Nanobody substitutions against bacterial ribosomal protein uS8

This site on the bacterial small ribosomal subunit protein uS8 sets leucine and tyrosine side chains beside arginine, lysine and glutamine, across strands and loops. A binder has to cover the nonpolar surface while leaving nearby polar groups either a partner or access to water. All structures and binding outcomes here are predicted by computation, and none has been measured.

Target sequence: MANHDPISDMLTRIRNASEKRHESTKVPASRMSRSIAKVLQQEGFIAEISEQGEGVRTELVLGLKYSGKHRQPTIRSMQRVSKPGLRIYKNTRGLPKVLGGLGVAIISTSKGVMSDRDARKQGVGGEVLCYVY

Starting nanobody sequence: QVQLVESGGGLVQAGGSLRLSCAASGRTSSINTMGWFRQAPGKERESVAAIILSDGSAHYADSVKGRFTISRDNSKNTVYLQMNSLKPEDTAVYYCAAEAPPAKGTPDEFDYWGQGTQVTVSS

Computed backbone of the complex, before any changes:
């Protein structure tokens, strides 16, 4: 049975828009996509988050960031880690450090979706959703 | 398997510049990422910069963005850290580190470390 993966779809949309140097991209709004977007914003990978549309057709609009003389995307890579059919969980001590801490792992925990850094601070583990750097 | 040797450390006045080098030898074809860490007395070691050897993309700690530049030579066996506009708080032992590609689905840990080179920035 094929599994739908809205997180992977969100990451793909962000990656594609960043590679094309778009100012923003849209993803379907959900509790999970809002939570992931907030972590990306808090960690400085995206700019503003806004919403448009109504009801079940509501979309998040994510402002994308670029820097330097060559207008390089702030998001260089996004990697889906935990997938339908192969979930990856880590306790607090096993939480990953991406590029020695220069990137972020986004963790779904009992206390919410947060960065690996925040999860360590709170002493929680969880499902490793993705790496960003 | 992989040996890392740092060079280029020393004493410099605030506002000055230094360039660190890290030469990798041994089974270097397995290395995916190289980076620089630093540790000041009484502090935890922190990541400063990293470069993905395959595409040259560079990543920096916020405290050094705009002042430090990581780069690599054509062989991908040597990486450099150009440190400009140095501040006394940059004083630390700087370590080169290298990472082999992890097993599928796991985050990277830096597997190989150099001995460190002292950088001292006087006020």
């Amino acid at each position: 049975m094929a599994n739908h993966d809205p997180i992977s779809d969100m990451l793909t949309r962000i990656r594609n828009a960043s590679e094309k140097r778009h100012e923003s991209t849209k993803v379907p709004a959900s509790r999970m996509s809002r939570s992931i977007a907030k972590v990306l914003q808090q960690e400085g990978f995206i700019a503003e988050i806004s919403e448009q549309g109504e009801g079940v057709r509501t979309e998040l609009v994510l402002g994308l960031k670029y820097s330097g003389k060559h207008r390089q995307p702030t998001i260089r890579s996004m990697q889906r880690v935990s997938k339908p059919g192969l979930r990856i969980y880590k306790n607090t001590r096993g939480l990953p450090k991406v590029l020695g801490g220069l990137g972020v792992a986004i963790i779904s925990t009992s206390k919410g979706v947060m960065s690996d850094r925040d999860a360590r601070k709170q002493g929680v583990g969880g499902e490793v959703l993705c790496y960003v750097y | 398997q992989v040996q890392l040797v740092e060079s280029g450390g020393g004493l410099v006045q605030a506002g000055g510049s230094l360039r660190l080098s890290c030469a990798a030898s041994g089974r270097t074809s397995s290395i995916n990422t190289m980076g620089w860490f630093r540790q000041a007395p009484g502090k935890e070691r922190e990541s400063v910069a990293a470069i993905i050897l395959s595409d040259g993309s560079a990543h920096y700690a916020d405290s050094v963005k705009g002042r430090f530049t990581i780069s690599r030579d054509n062989s991908k066996n040597t990486v450099y850290l150009q440190m400009n506009s140095l501040k006394p708080e940059d004083t630390a032992v700087y370590y080169c580190a290298a990472e082999a590609p992890p097993a599928k689905g796991t985050p990277d840990e830096f597997d190989y470390w150099g001995q460190g080179t002292q950088v001292t920035v006087s006020s």

Numbering is sequential along each chain and follows no antibody scheme. In the starting model, the binder's framework residues Phe37 and Ser47 lie against target Gly100, while its CDR2 and CDR3 loops meet the surface around target Leu99. Each design is made from the baseline, meaning the best design so far, and is compared with it.

Design 1. Threonine 33 to isoleucine in CDR1 and threonine 106 to isoleucine in CDR3 give a design that performs about the same as the baseline in silico. The threonines only graze target Leu99 and Tyr131, respectively, whereas the isoleucines pack against them. Binder Asp108 also settles against target Pro96. The added contact brings no clear predicted benefit, and the starting nanobody remains the baseline.

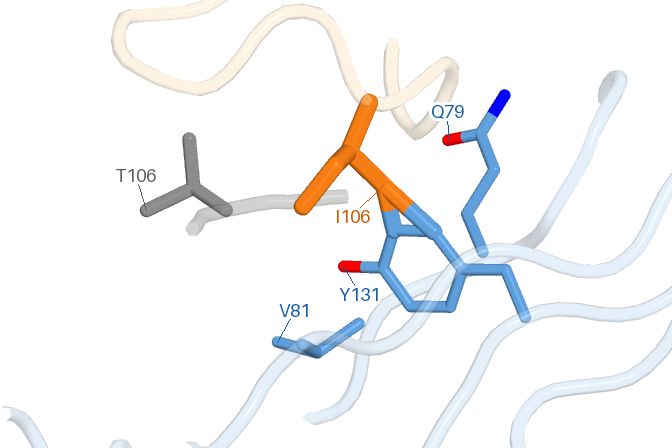
Threonine 106 to isoleucine near target Gln79, Val81 and Tyr131, with the old binder laid onto the new pose (old side chain gray, new one orange, target residues blue). The close-ups each come from a single predicted structure, whose polar contacts are dashed; the text counts only contacts that most of the models share.

Design 2. With phenylalanine 110 to methionine in CDR3, the nanobody is expected to be a much weaker binder. Phe110 rests against target Leu99, while the methionine variant cannot be placed on the target with confidence. This lone substitution suggests that a flexible chain, even a nonpolar one, is a poor replacement for the broad, rigid ring. Phe110 is retained.

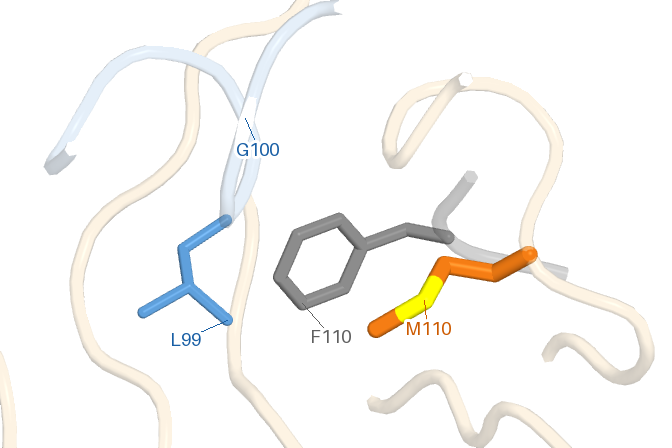
Phenylalanine 110 to methionine, with target Leu99 and Gly100.

Design 3. Histidine 59 to tryptophan in CDR2 is paired with aspartate 108 to valine in CDR3, and the design outperforms the baseline in silico. Trp59 meets the same target residues as histidine (Arg76, Leu99, Leu102 and Tyr133), and its larger ring may cover them more fully. Val108 keeps the aspartate's slight contact with target Lys97 and also brushes Leu99, while binder Ile52 loses its packing against target Tyr133. Either substitution could account for the gain, and both enter the baseline.

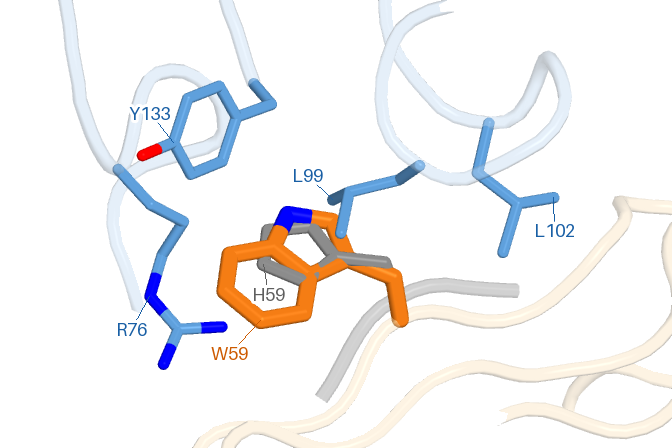
Histidine 59 to tryptophan, with target Arg76, Leu99, Leu102 and Tyr133.

Design 4. A design carrying threonine 33 to serine in CDR1 and glycine 105 to leucine in CDR3 underperforms in silico. Serine gives up the threonine's faint contact with target Leu99, and binder position 105 goes from grazing target Tyr133 to grazing Gln79. Such marginal contacts explain little, though replacing glycine may restrict the loop's shape. Neither substitution is kept.

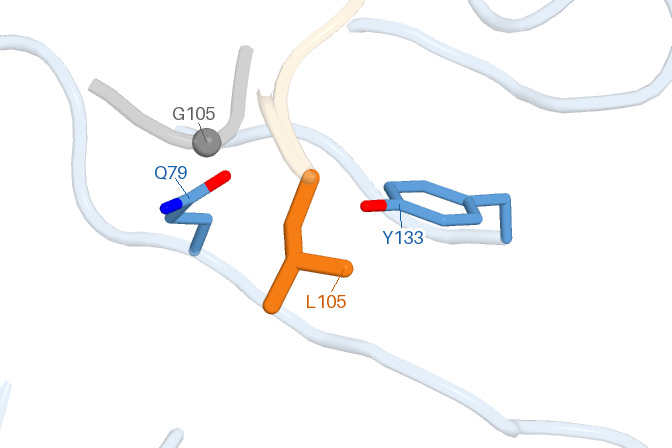
Glycine 105 to leucine, with target Gln79 and Tyr133.

Design 5. Lysine 104 to histidine, valine 108 to glutamine and glutamate 109 to tryptophan, all in CDR3, are expected to make a far weaker binder. Glu109 scarcely reaches target Lys97, whereas Trp109 lies against Lys97, Val98, Leu99 and Tyr133. Binder position 104 exchanges a light touch on target Gln79 for one on Leu86, and Gln108 only brushes target Lys97. Meanwhile, binder Pro107 loses its packing against target Tyr133, so the new ring may gain its contacts at the expense of the existing loop arrangement. The baseline stands.

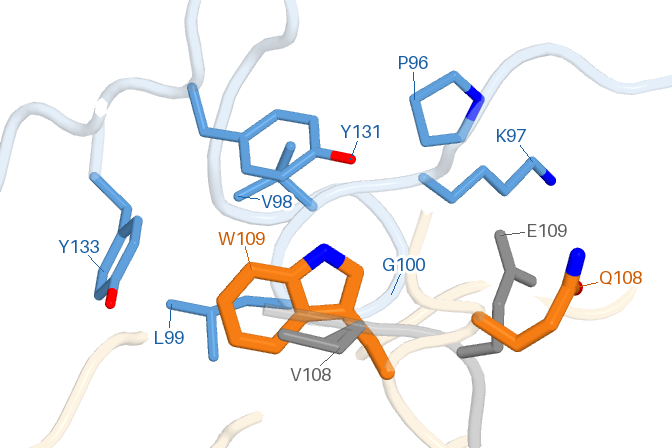
Glutamate 109 to tryptophan and valine 108 to glutamine, with target Pro96 through Gly100, Tyr131 and Tyr133.

Design 6. Threonine 33 to glutamate in CDR1, alanine 58 to glutamate in CDR2 and valine 108 to leucine in CDR3 together underperform by a wide margin in silico. Leu108 packs against target Val98, Leu99 and Tyr133 and forms a backbone hydrogen bond with Leu99, but binder Pro107 again loses its hold on target Tyr133. Glu58 keeps the alanine's backbone hydrogen bond to target Arg76. Glu33 now presses against target Leu99, and putting a charge on that nonpolar surface may be costly, as may the disturbance of CDR3. All three are discarded.

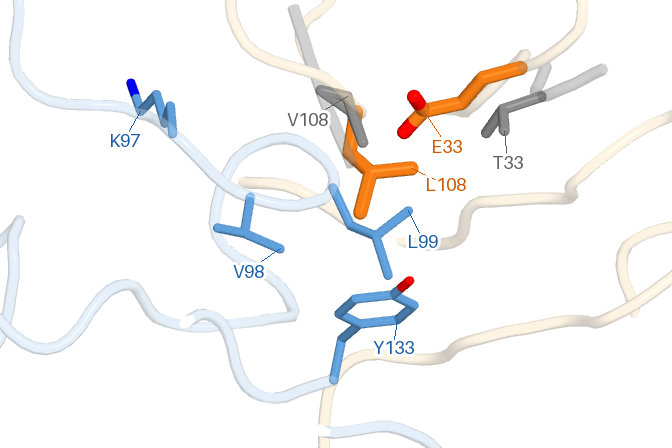
Valine 108 to leucine and threonine 33 to glutamate, with target Lys97, Val98, Leu99 and Tyr133.

Design 7. With serine 57 to proline in CDR2 and proline 107 to tyrosine in CDR3, the design is expected to be a weaker binder. Position 57 stays in marginal contact with target Arg76. Pro107 sits against target Tyr133, but the tyrosine replacing it only skims target Gln79 and Leu99. The compact proline ring may fit this spot better, although a backbone effect at position 57 cannot be excluded. The baseline is unchanged.

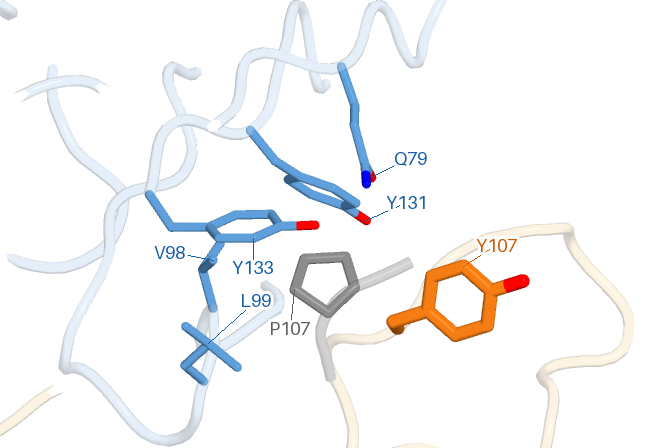
Proline 107 to tyrosine, with target Gln79, Val98, Leu99, Tyr131 and Tyr133.

Design 8. Serine 57 to asparagine, alone in CDR2, outperforms the baseline in silico. Serine hardly reaches target Arg76, whereas asparagine forms a hydrogen bond with it. The longer side chain offers an amide oxygen that suits arginine's hydrogen bond donors, a plausible source of the gain. Asn57 is carried forward.

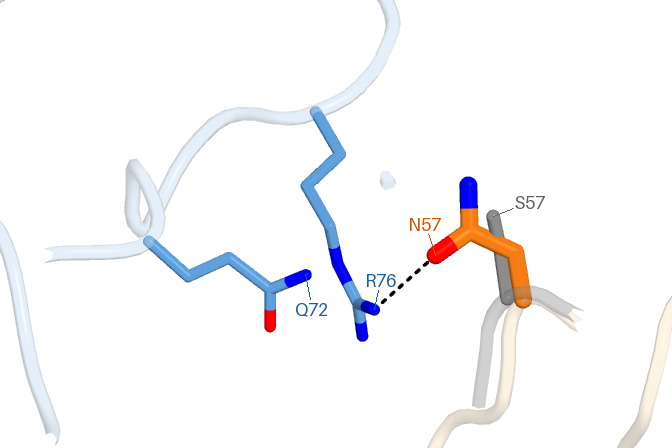
Serine 57 to asparagine, with target Gln72 and Arg76.

Design 9. Alanine 58 to aspartate and tryptophan 59 to methionine in CDR2, with valine 108 to glutamate in CDR3, underperform heavily in silico. Asp58 keeps the backbone hydrogen bond to target Arg76, but Met59 lacks the tryptophan's contact with target Leu102. In the current baseline model, Val108 packs against target Pro96 and Tyr131, while Glu108 merely grazes target Lys97 and Tyr131. Binder Pro107 also slips off target Tyr133.  Elsewhere, binder Ser47 shifts its hydrogen bond from the backbone of target Leu99 to that of Gly100, and binder Asn57 gains a hydrogen bond to target Gln72 and packing against Arg76. The lost nonpolar contact probably outweighs these gains, and the design is set aside.

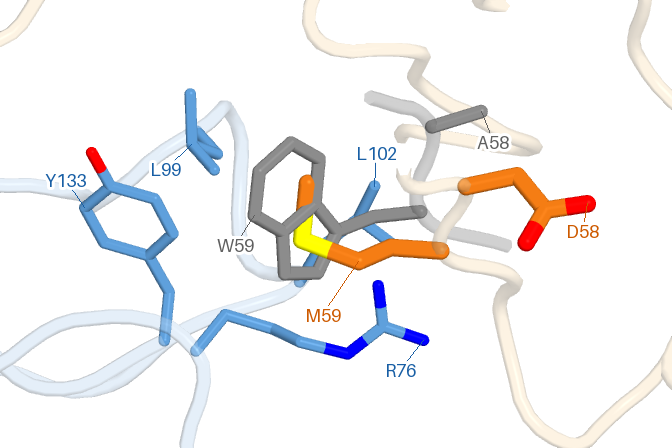
Tryptophan 59 to methionine and alanine 58 to aspartate, with target Arg76, Leu99, Leu102 and Tyr133.

Design 10. Alanine 50 to arginine in CDR2 joins proline 107 to serine and glutamate 109 to leucine in CDR3, and the result is expected to be a much weaker binder. In the baseline, Ala50 lightly touches target Leu99 and Leu102, and Glu109 skims target Pro96 and Lys97. Pro107 packs against target Leu99 and Tyr133 and shares a backbone hydrogen bond with Leu99. The variant has no reliable pose, so crowding by arginine and loss of the proline ring are only possible explanations. None of the substitutions is kept.

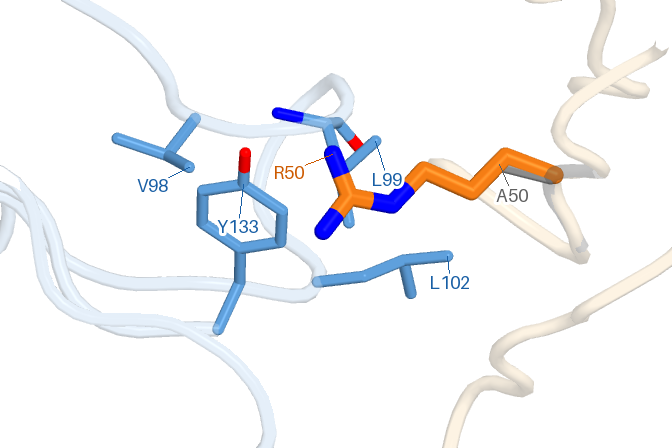
Alanine 50 to arginine, with the variant laid onto the earlier design's pose beside target Val98, Leu99, Leu102 and Tyr133.

Design 11. The CDR2 pair alanine 58 to threonine and tryptophan 59 to histidine underperforms in silico. Thr58 loses the backbone hydrogen bond to target Arg76, while His59 meets the same target residues as tryptophan with a smaller ring. The result agrees with design 3 in suggesting a preference for tryptophan, but the lost bond could also explain it. The baseline stays.

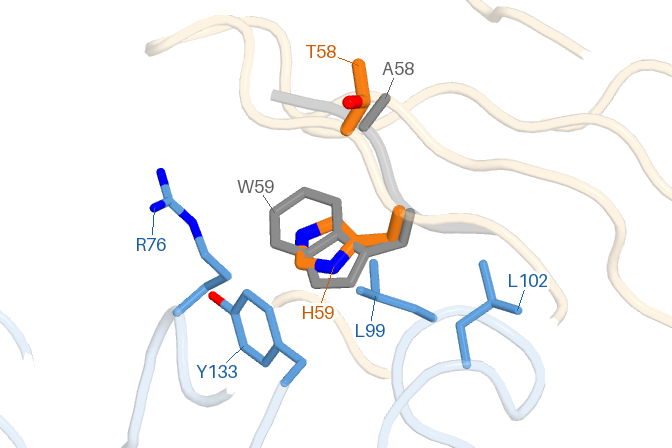
Tryptophan 59 to histidine and alanine 58 to threonine, with target Arg76, Leu99, Leu102 and Tyr133.

Design 12. Phenylalanine 110 to serine in CDR3 is expected to give a far weaker binder. The ring lies against target Leu99 and Gly100, whereas serine makes no lasting contact. Binder Ser47 also loses its hydrogen bond to the target Leu99 backbone and its packing against Gly100, and binder Asn57 loses its bond to target Arg76. Together with design 2, this suggests that the ring helps seat the wider interface. Phe110 remains.

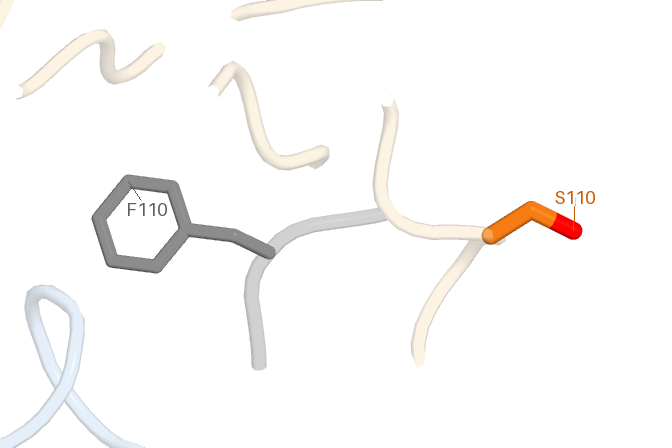
Phenylalanine 110 to serine, with the old binder laid onto the new pose and no target residue near enough to draw.

Design 13. Alanine 58 to aspartate in CDR2, combined with lysine 104 to glycine and threonine 106 to alanine in CDR3, outperforms the baseline in silico. Asp58 keeps the backbone hydrogen bond to target Arg76 and adds a salt bridge, although binder Asn57 loses its own bond to that arginine. Gly104 brushes target Gln79, where lysine has no stable target contact. Like the threonine, Ala106 packs against target Tyr131 and hydrogen bonds to Gln79, now through its backbone. The salt bridge is an appealing explanation, but it is absent with the same aspartate in design 9, and the smaller CDR3 residues may also contribute. All three enter the baseline.

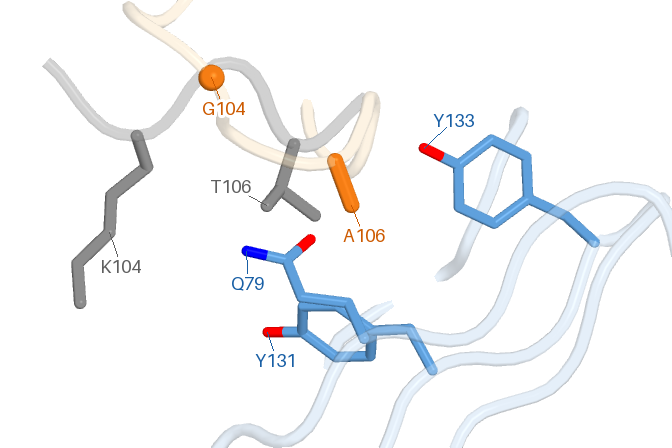
Threonine 106 to alanine and lysine 104 to glycine, with target Gln79, Tyr131 and Tyr133.

Design 14. With asparagine 57 to glutamate and aspartate 58 to asparagine in CDR2, plus proline 107 to glycine in CDR3, the design underperforms severely in silico. The salt bridge to target Arg76 moves from binder position 58 to 57, while Asn58 retains the backbone hydrogen bond. Gly107 loses the proline's packing against target Leu99 and Tyr133, along with its backbone bond to Leu99. A relocated charge pair apparently cannot make up for what may be a looser CDR3. The baseline holds.

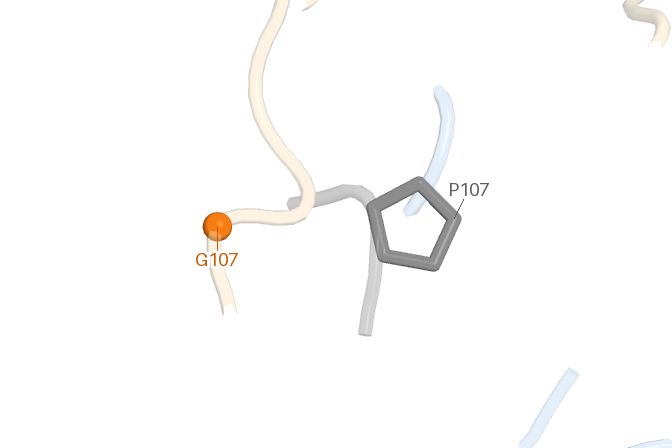
Proline 107 to glycine, with the old binder laid onto the new pose and no target residue within drawing range.

Design 15. Asparagine 57 to proline in CDR2, with proline 107 to leucine and valine 108 to isoleucine in CDR3, is expected to produce a much weaker binder. Leu107 reproduces the proline's contacts, and Ile108 lies against target Pro96, Val98 and Tyr131 just as valine does. Pro57 still grazes target Arg76 and loses only a faint touch on Gln72. The contacts do not explain so large a drop, and the design is not kept.

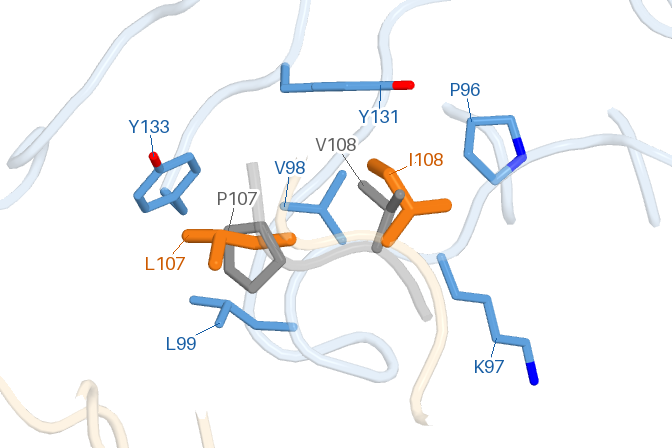
Valine 108 to isoleucine and proline 107 to leucine, with target Pro96 through Leu99, Tyr131 and Tyr133.

Design 16. Glycine 105 to threonine and valine 108 to glutamate, both in CDR3, greatly underperform the baseline in silico. Position 105 brushes target Gln79 either way. Glu108 gives up the valine's packing against target Pro96, Val98 and Tyr131 for slight contact with Lys97, and binder Ser47 loses its hydrogen bond to the target Leu99 backbone. As in design 9, a carboxylate seems ill suited to this nonpolar patch, though neither design isolates it. Both substitutions are dropped.

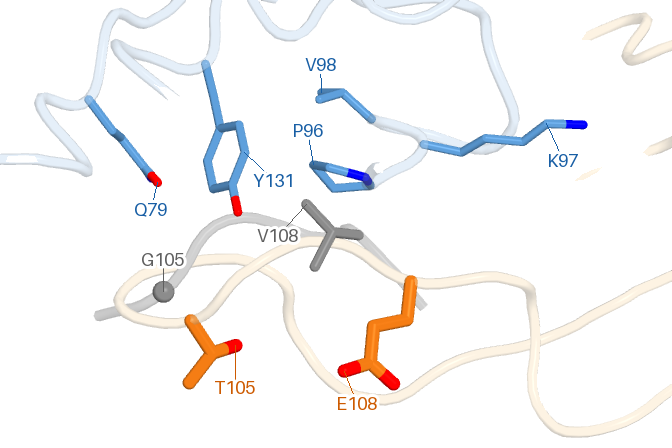
Valine 108 to glutamate and glycine 105 to threonine, with target Gln79, Pro96, Lys97, Val98 and Tyr131.

Design 13 is the best overall. It is expected to be a far stronger binder than the starting nanobody, and its interface is modelled with confidence. It carries serine 57 to asparagine, alanine 58 to aspartate, histidine 59 to tryptophan, lysine 104 to glycine, threonine 106 to alanine and aspartate 108 to valine.

Final nanobody sequence: QVQLVESGGGLVQAGGSLRLSCAASGRTSSINTMGWFRQAPGKERESVAAIILSDGNDWYADSVKGRFTISRDNSKNTVYLQMNSLKPEDTAVYYCAAEAPPAGGAPVEFDYWGQGTQVTVSS

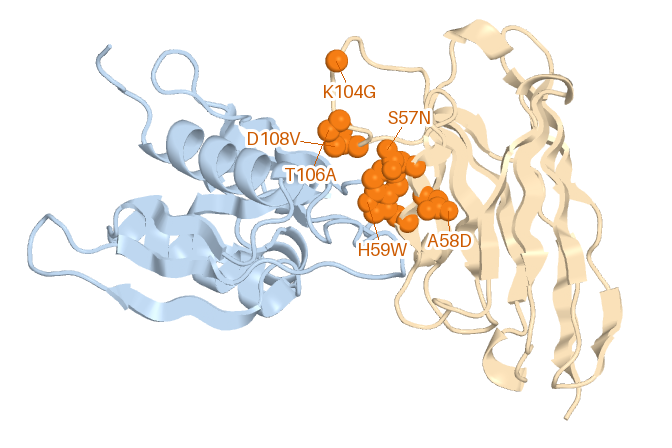
The whole final complex, with the target pale blue, the binder pale orange and the side chains that differ from the start as orange spheres.

The predictions favor a binder that surrounds target Leu99 with rings. Binder Phe110 has the most direct support, since replacing it alone with methionine or serine is very costly. Binder Trp59, spanning target Arg76, Leu99, Leu102 and Tyr133, and binder Pro107, against target Leu99 and Tyr133, are supported by combined substitutions. So is a compact nonpolar valine at binder position 108, facing target Pro96, Val98 and Tyr131. The binder's Phe37 and Ser47 cover target Gly100, but alternatives there are untested.

At the polar edge, the predictions favor an oxygen-bearing partner for target Arg76, supplied by binder Asn57 or, in the best design, Asp58. A small residue at binder position 106 suffices to meet target Gln79 and Tyr131. They disfavor designs that replace the binder's Phe110, Trp59 or Pro107, or that put glutamate or glutamine at 108, proline at 57 or a larger residue at 105, although only the Phe110 effect is isolated. Extra contact alone is no guide to predicted affinity, especially when it comes with the loss of binder Pro107's packing against target Tyr133.